Client: The target is a DUF6911 family protein from Pseudomonas.

Target sequence: MVHQPTMEDVKFILNKYSKFDGVASLSISLGPEYGPYEINLYADSGNYLLMLNQYLDNGEHAVRTLSNTSAGTSPVEILGDYYPANFITRDIDIVISCFQEFLNSGDVSSLSE

Starting binder: MEPELSILFLDANGPDMSPAEREMFRLRRAVARLAIRAMASGNYSEELTERMERLREKRYYLA

Predicted complex (target, then binder):
């Protein structure tokens, strides 16, 4: 676990994931009353699933993710589970950009419910 | 007050996950599955909220 990561720490750690399978999570310890509080990467064999966890003002949780409509809906295996390809990217630079945006602003505008 | 951020990495092929890290790994995958289902149906389930709450609790103990 790395506390108070820099933009360069995020880039370094996530570039290692281009060669590894696993989960990376960037979290706010004392998260906001509502809104985004954590971004997750699920990585497997160069396939990447991004999920932004957020509070809703009604006390429920929601998740936002990429929508890659050009990829279709064929199942892609991530860490033993299957997800439609339209939620998946193979571009680690997109992943790094999303994590860096979350680090900088606490949100990721390109992700949708 | 300055928000405290942290980044956690869990290697699926690593032999050294603690029992708490293994449970967090399972919970994160469960959340991902339920979230995709909720997005496809347009309905967020009570089970998804419960898993996300449990995940947040476990993350607190790891920090």
């Amino acid at each position: 676990m790395v506390h108070q990561p820099t933009m360069e720490d995020v880039k370094f750690i996530l570039n290692k994931y281009s060669k590894f399978d696993g989960v990376a999570s960037l979290s706010i310890s004392l998260g906001p009353e509502y809104g985004p509080y954590e971004i997750n990467l699920y990585a497997d064999s160069g396939n990447y699933l991004l999920m932004l966890n957020q509070y809703l003002d009604n006390g429920e949780h929601a998740v936002r993710t990429l929508s890659n409509t050009s990829a279709g809906t064929s199942p892609v295996e991530i860490l033993g589970d299957y997800y439609p390809a339209n939620f998946i990217t193979r571009d680690i630079d997109i992943v790094i950009s999303c994590f860096q945006e979350f680090l900088n602003s606490g949100d990721v505008s390109s992700l949708s419910e | 007050m300055e928000p405290e951020l942290s980044i956690l990495f869990l290697d699926a092929n690593g032999p050294d996950m603690s029992p708490a890290e293994r449970e967090m790994f399972r919970l994160r995958r469960a959340v991902a599955r339920l979230a995709i289902r909720a997005m496809a149906s347009g309905n967020y389930s009570e089970e998804l909220t419960e898993r996300m709450e449990r995940l947040r609790e476990k993350r607190y103990y790891l920090a």

Consultant: All structures and binding effects here are predictions rather than measurements, and may be mistaken.

Client: How does the binder fare with p.Leu5Phe, p.Phe9Tyr, p.Tyr44Phe and p.Glu53Asp?

Consultant: It scores about level with the start, which remains the running best. On the binder's strand, Phe5 fills much the same hydrophobic patch as leucine, and Tyr9 reaches additional target residues, including Ile13 and Lys16. In a binder loop, Phe44 lacks the hydroxyl that bonded to the backbone of target Val63. Gains and losses may cancel.

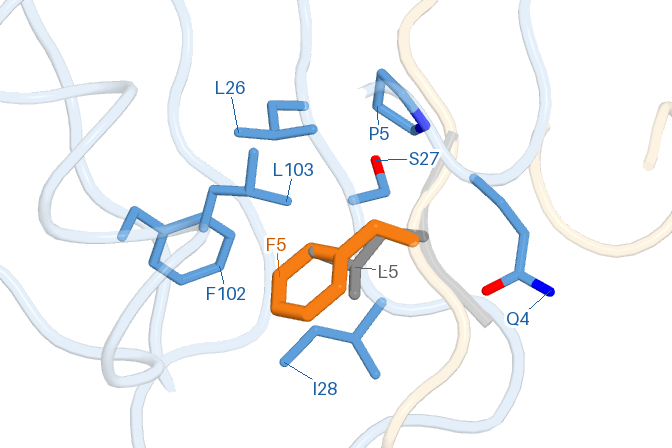
Binder p.Leu5Phe near target Leu26, Ile28 and Phe102, with the old side chain gray, the new orange and target residues blue. Here and below, any dashes link polar atoms that lie close in one sampled model; the text counts only contacts that most of the models share.

Client: What about p.Leu8Phe alone?

Consultant: No real difference is expected, so it is not kept. Either strand residue touches target Met1 and pairs with target Ser25 through the backbone.

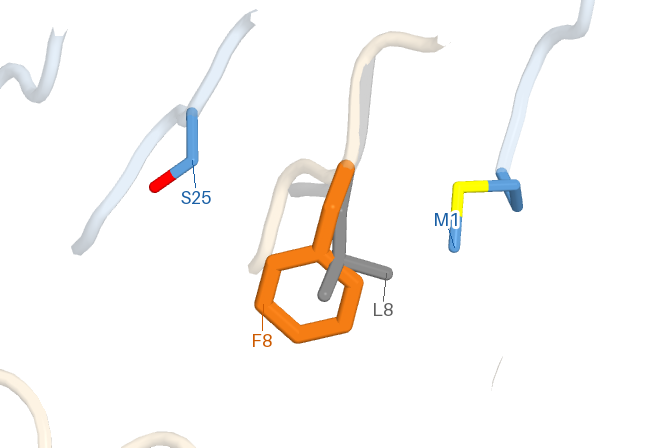
Binder p.Leu8Phe beside target Met1 and Ser25.

Client: And p.Phe9Trp, p.Asn13Tyr, p.Arg28Leu and p.Arg59Tyr?

Consultant: This trial scores below the running best. Both arginines, one on each binder helix, give up salt bridges to target Glu38, which may leave that acid poorly compensated. Binder Trp9 spreads from target Tyr17 toward Phe20, while binder Tyr13 finds no stable partner. No single change can be blamed.

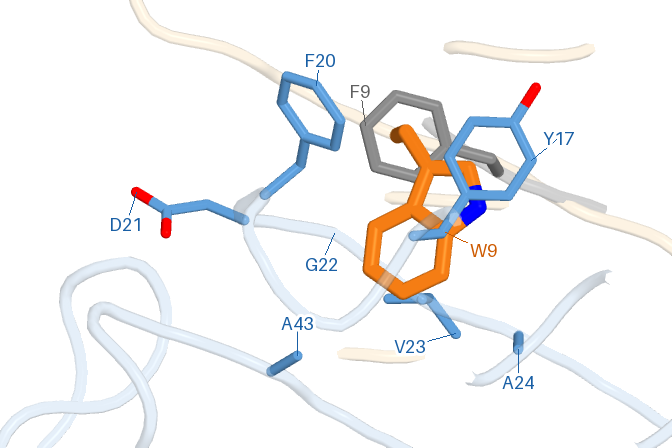
Binder p.Phe9Trp near target Tyr17 and Phe20, with the old binder overlaid on the new pose.

Client: What comes of p.Pro3Leu with p.Leu10Ala?

Consultant: The pair is expected to help and is carried forward. Binder Pro3 only grazed the target; Leu3 bonds to the backbone of target Gln4 and nestles against target Leu26, Ile28, Phe102 and Leu103. That was binder Leu5's role, so the strand has slipped by two residues. Binder residue 10 likewise switches backbone partners, from target Val23 to Asp21. Leucine offers the backbone NH that proline lacks, which may favor this alignment, though neither change is tested alone.

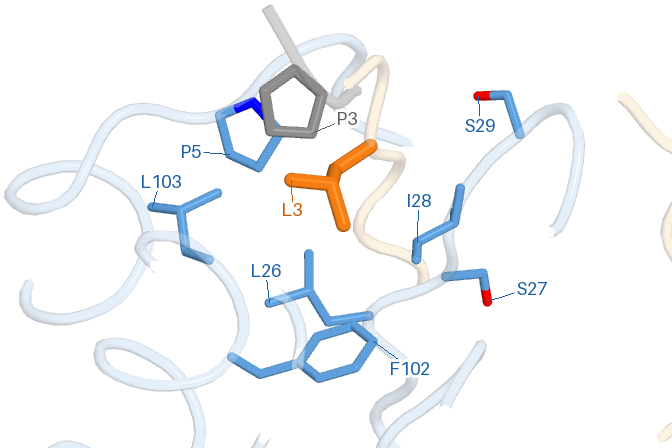
Binder p.Pro3Leu near target Leu26, Ile28, Phe102 and Leu103, with the old binder overlaid on the new pose.

Client: How about p.Ser6Trp, p.Phe25Tyr, p.Arg28His and p.Ala35Gly?

Consultant: Together they score above the running best and replace it. Binder Trp6 keeps its strand pairing and adds contact with target Met1. On the binder's first helix, His28 trades arginine's polar links to target Ser25, Glu38 and Asn40 for another hydrogen bond to target Tyr42. Binder Tyr25 keeps the same neighbors, while Gly35 largely lets go of target Met51 and Val63. The credit belongs to the set.

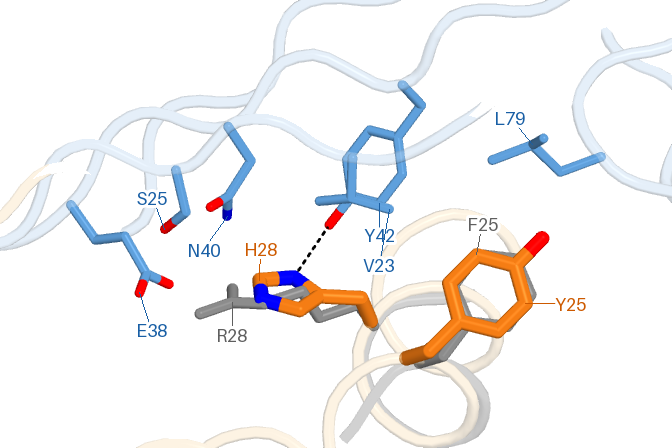
Binder p.Arg28His and p.Phe25Tyr among target Val23, Glu38, Tyr42 and Leu79.

Client: What does p.Glu4Tyr do?

Consultant: It is expected to help, and joins the running best. This strand position loses glutamate's hydrogen bonds to target His3 and Ser29, but the tyrosine lies against both, as well as target Met1. A broad ring probably covers this surface better than a charged group.

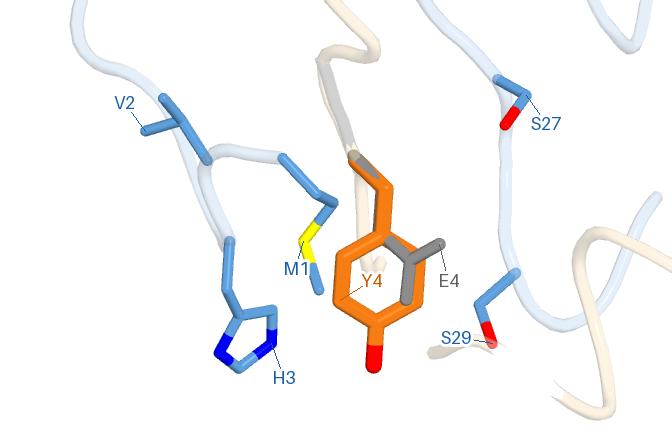
Binder p.Glu4Tyr beside target Met1, His3 and Ser29.

Client: And p.Leu8Phe combined with p.Phe9Gln?

Consultant: They score roughly even with the running best, which stands. Binder residue 8 holds target Val23 either way. Binder Gln9 retains only target Phe20 from phenylalanine's broad patch, and the contacts do not explain why that costs so little.

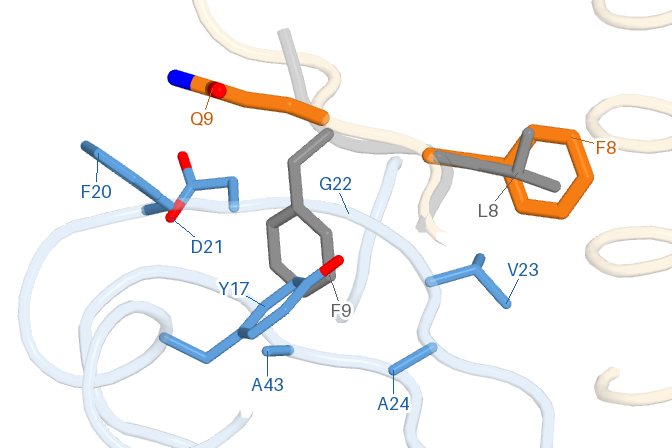
Binder p.Phe9Gln and p.Leu8Phe near target Tyr17, Phe20 and Val23.

Client: How does p.Ala10Val compare?

Consultant: It is expected to hurt. In the running best, this loop alanine only brushes the target, whereas valine contacts target Asp21 and Gly22 and makes a backbone bond. Binder Tyr25 loses its contact with target Gly22, so the branched side chain may displace a neighbor.

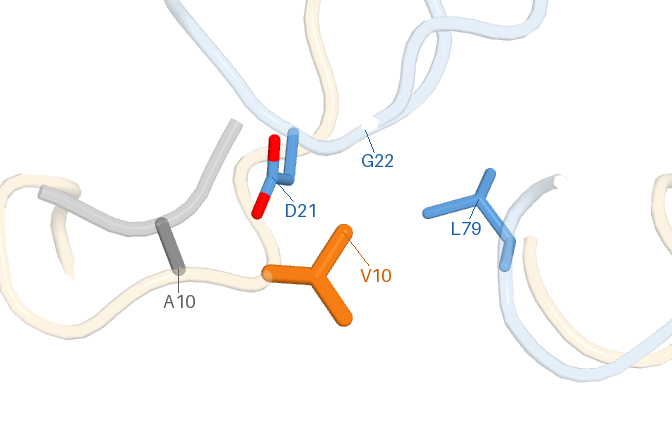
Binder p.Ala10Val beside target Asp21 and Gly22.

Client: What about p.Glu2Ser, p.Asp11Ser, p.Arg33His and p.Ala63Ser?

Consultant: That trial scores far below the running best. Binder Ser2 loses glutamate's hold on target His3, and on the binder's first helix, His33 loses the salt bridge to target Asp81. Those losses are plausible causes, since binder residues 11 and 63 hardly engage the target before or after.

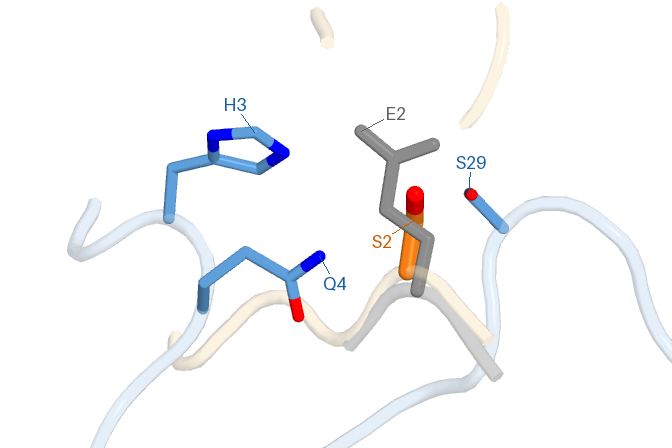
Binder p.Glu2Ser near target His3 and Ser29.

Client: And p.Ile36Val?

Consultant: Valine scores below isoleucine here. From the first helix, isoleucine spans target Leu49, Met51, Thr65, Tyr83 and Phe87. Valine keeps the aromatic partners and picks up target Pro84 but loses the others, suggesting that it underfills a mostly hydrophobic pocket.

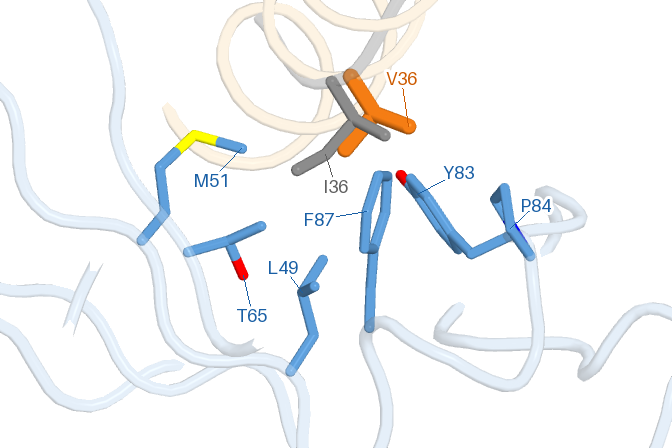
Binder p.Ile36Val among target Leu49, Met51, Tyr83 and Phe87.

Client: What happens with p.Phe9Leu and p.Ala32Met?

Consultant: They are expected to hurt badly. Binder Leu9 retains just target Tyr17 and Phe20. Binder Met32 extends beyond target Tyr42 to Leu49, Ile78, Leu79 and Tyr83, while binder Arg33 loses its backbone bond to that Tyr83. Since glutamine was tolerated at position 9, I suspect crowding under the helix, but this trial cannot separate the changes.

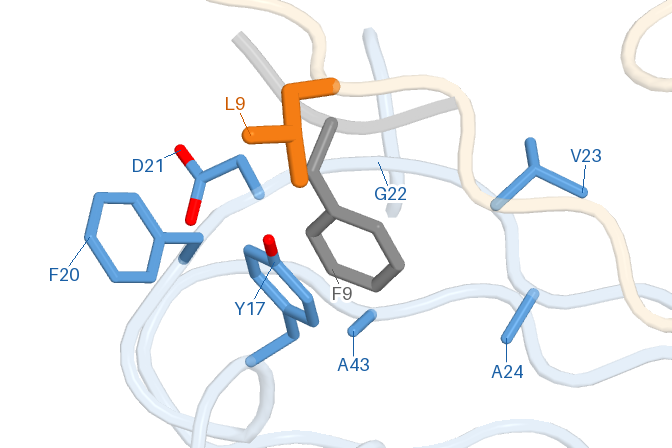
Binder p.Phe9Leu near target Tyr17 and Phe20.

Client: How do p.Glu2Asp and p.Arg29Ala fare?

Consultant: They score far below the running best. Binder Asp2 preserves the hydrogen bonds to target His3 and Ser29. Binder Ala29, on the first helix, loses both arginine's packing against target Leu79 and its bond to that backbone, which seems the likelier cause.

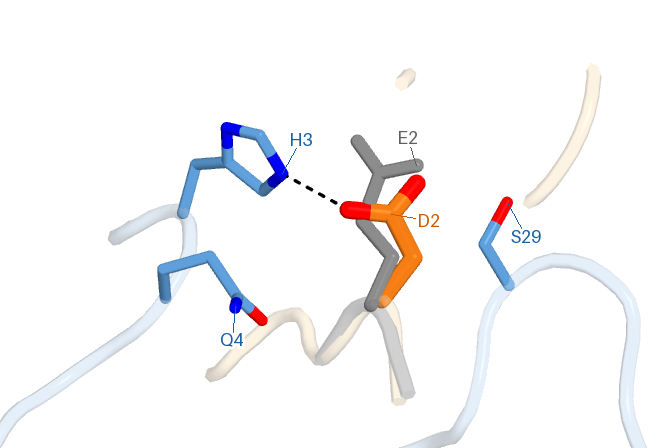
Binder p.Glu2Asp beside target His3 and Ser29.

Client: What about p.Arg59Lys?

Consultant: This change is expected to help and is kept. On the second helix, lysine maintains the salt bridge to target Glu38 and swaps contact with target Ser27 for a hydrogen bond to Ser25. Binder Trp6 and His28 also gain contacts, so the smaller charged tip may fit this polar patch better.

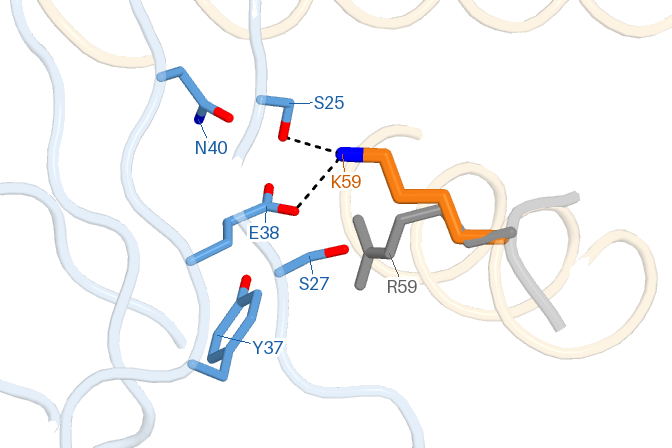
Binder p.Arg59Lys near target Ser25, Ser27 and Glu38.

Client: And p.Glu2Ile, p.Leu8Phe, p.Ala40Gln and p.Tyr60Leu?

Consultant: The combination scores above the running best and takes its place. Binder Ile2 adds packing against target Ser29, and binder residue 60 moves there from target Leu30. Binder Gln40 reaches target Phe87, where alanine had no lasting contact. Binder Phe8 gains a backbone bond to target Tyr17, although earlier trials containing it came out level. Wider coverage may explain the joint gain.

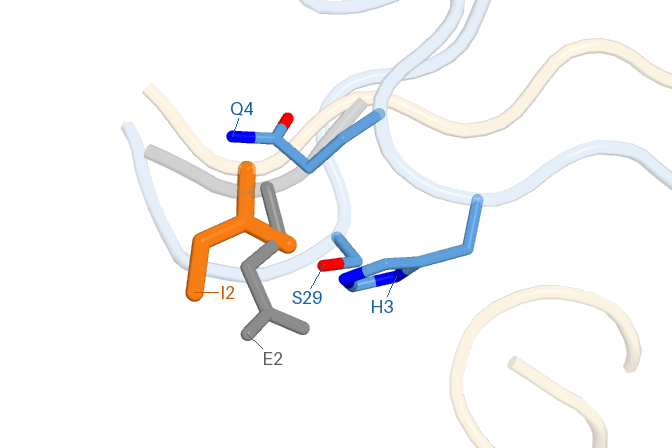
Binder p.Glu2Ile near target His3 and Ser29.

Client: What does p.His28Arg do?

Consultant: Restoring arginine is expected to hurt considerably. It regains links to target Glu38 and Ser25, but loses histidine's contact with target Asn40 and a hydrogen bond to Tyr42. Binder Arg56 also loses its bonds to the backbones of target Ile28 and Gly31. With binder Lys59 already serving that acid, another long cation may unsettle the second helix.

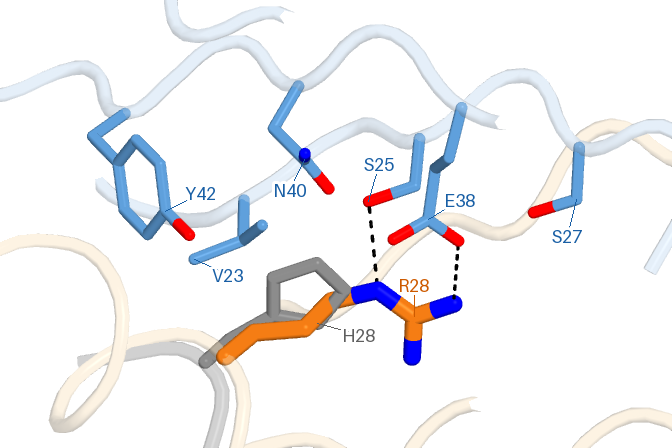
Binder p.His28Arg among target Ser25, Glu38, Asn40 and Tyr42.

Client: How about p.Leu3Ile, p.Ala32Glu, p.Met52Ser and p.Lys59Arg?

Consultant: This set scores far below the running best. Binder Ile3 loses target Ile28 and Phe102, and binder Ser52, on the second helix, loses target Asn53 and Val63. Binder Glu32 pushes a charge against hydrophobic target Leu49 and Met51, while binder Arg59 forfeits the bond to target Ser25. Any of these could contribute.

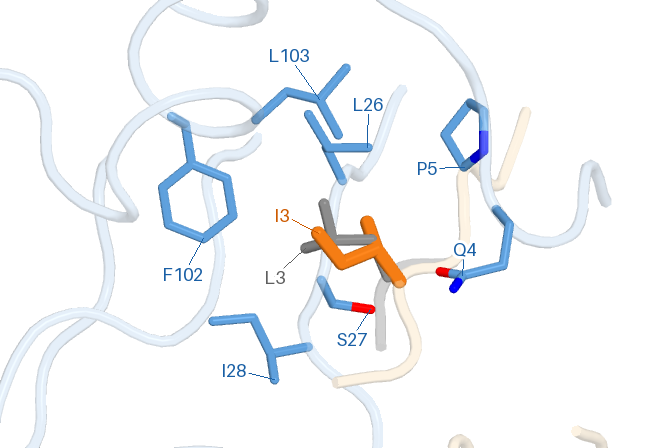
Binder p.Leu3Ile near target Leu26, Ile28, Phe102 and Leu103.

Client: Which design is best overall?

Consultant: It carries p.Glu2Ile, p.Pro3Leu, p.Glu4Tyr, p.Ser6Trp, p.Leu8Phe, p.Leu10Ala, p.Phe25Tyr, p.Arg28His, p.Ala35Gly, p.Ala40Gln, p.Arg59Lys and p.Tyr60Leu. It scores far above the start, with a confidently predicted interface.

Final binder: MILYLWIFFADANGPDMSPAEREMYRLHRAVARLGIRAMQSGNYSEELTERMERLREKKLYLA

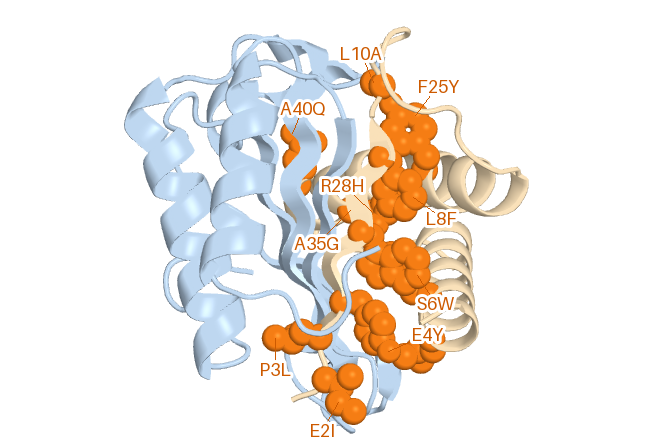
The final complex, with the target pale blue, the binder pale orange and side chains that differ from the start as orange spheres.

Client: What does this target want from a binder?

Consultant: The predictions favor a binder strand paired with the target's backbone, with Leu3 in the hydrophobic patch around target Phe102, an aromatic Tyr4 against target His3, and a small Ala10 in the following loop. Binder positions 8 and 9 appear more tolerant.

On the binder's helices, they favor His28 against target Tyr42, Ile36 filling the pocket by target Met51, and Lys59 pairing with target Glu38, each supported by a single change. Grouped changes suggest, less firmly, keeping binder Arg29 for target Leu79, binder Arg33 for target Asp81, and a long hydrophobic side chain at binder position 52.

They disfavor valine at binder positions 10 and 36, arginine at 28 and 59, and probably bulk or charge at 32, even where those residues add contacts.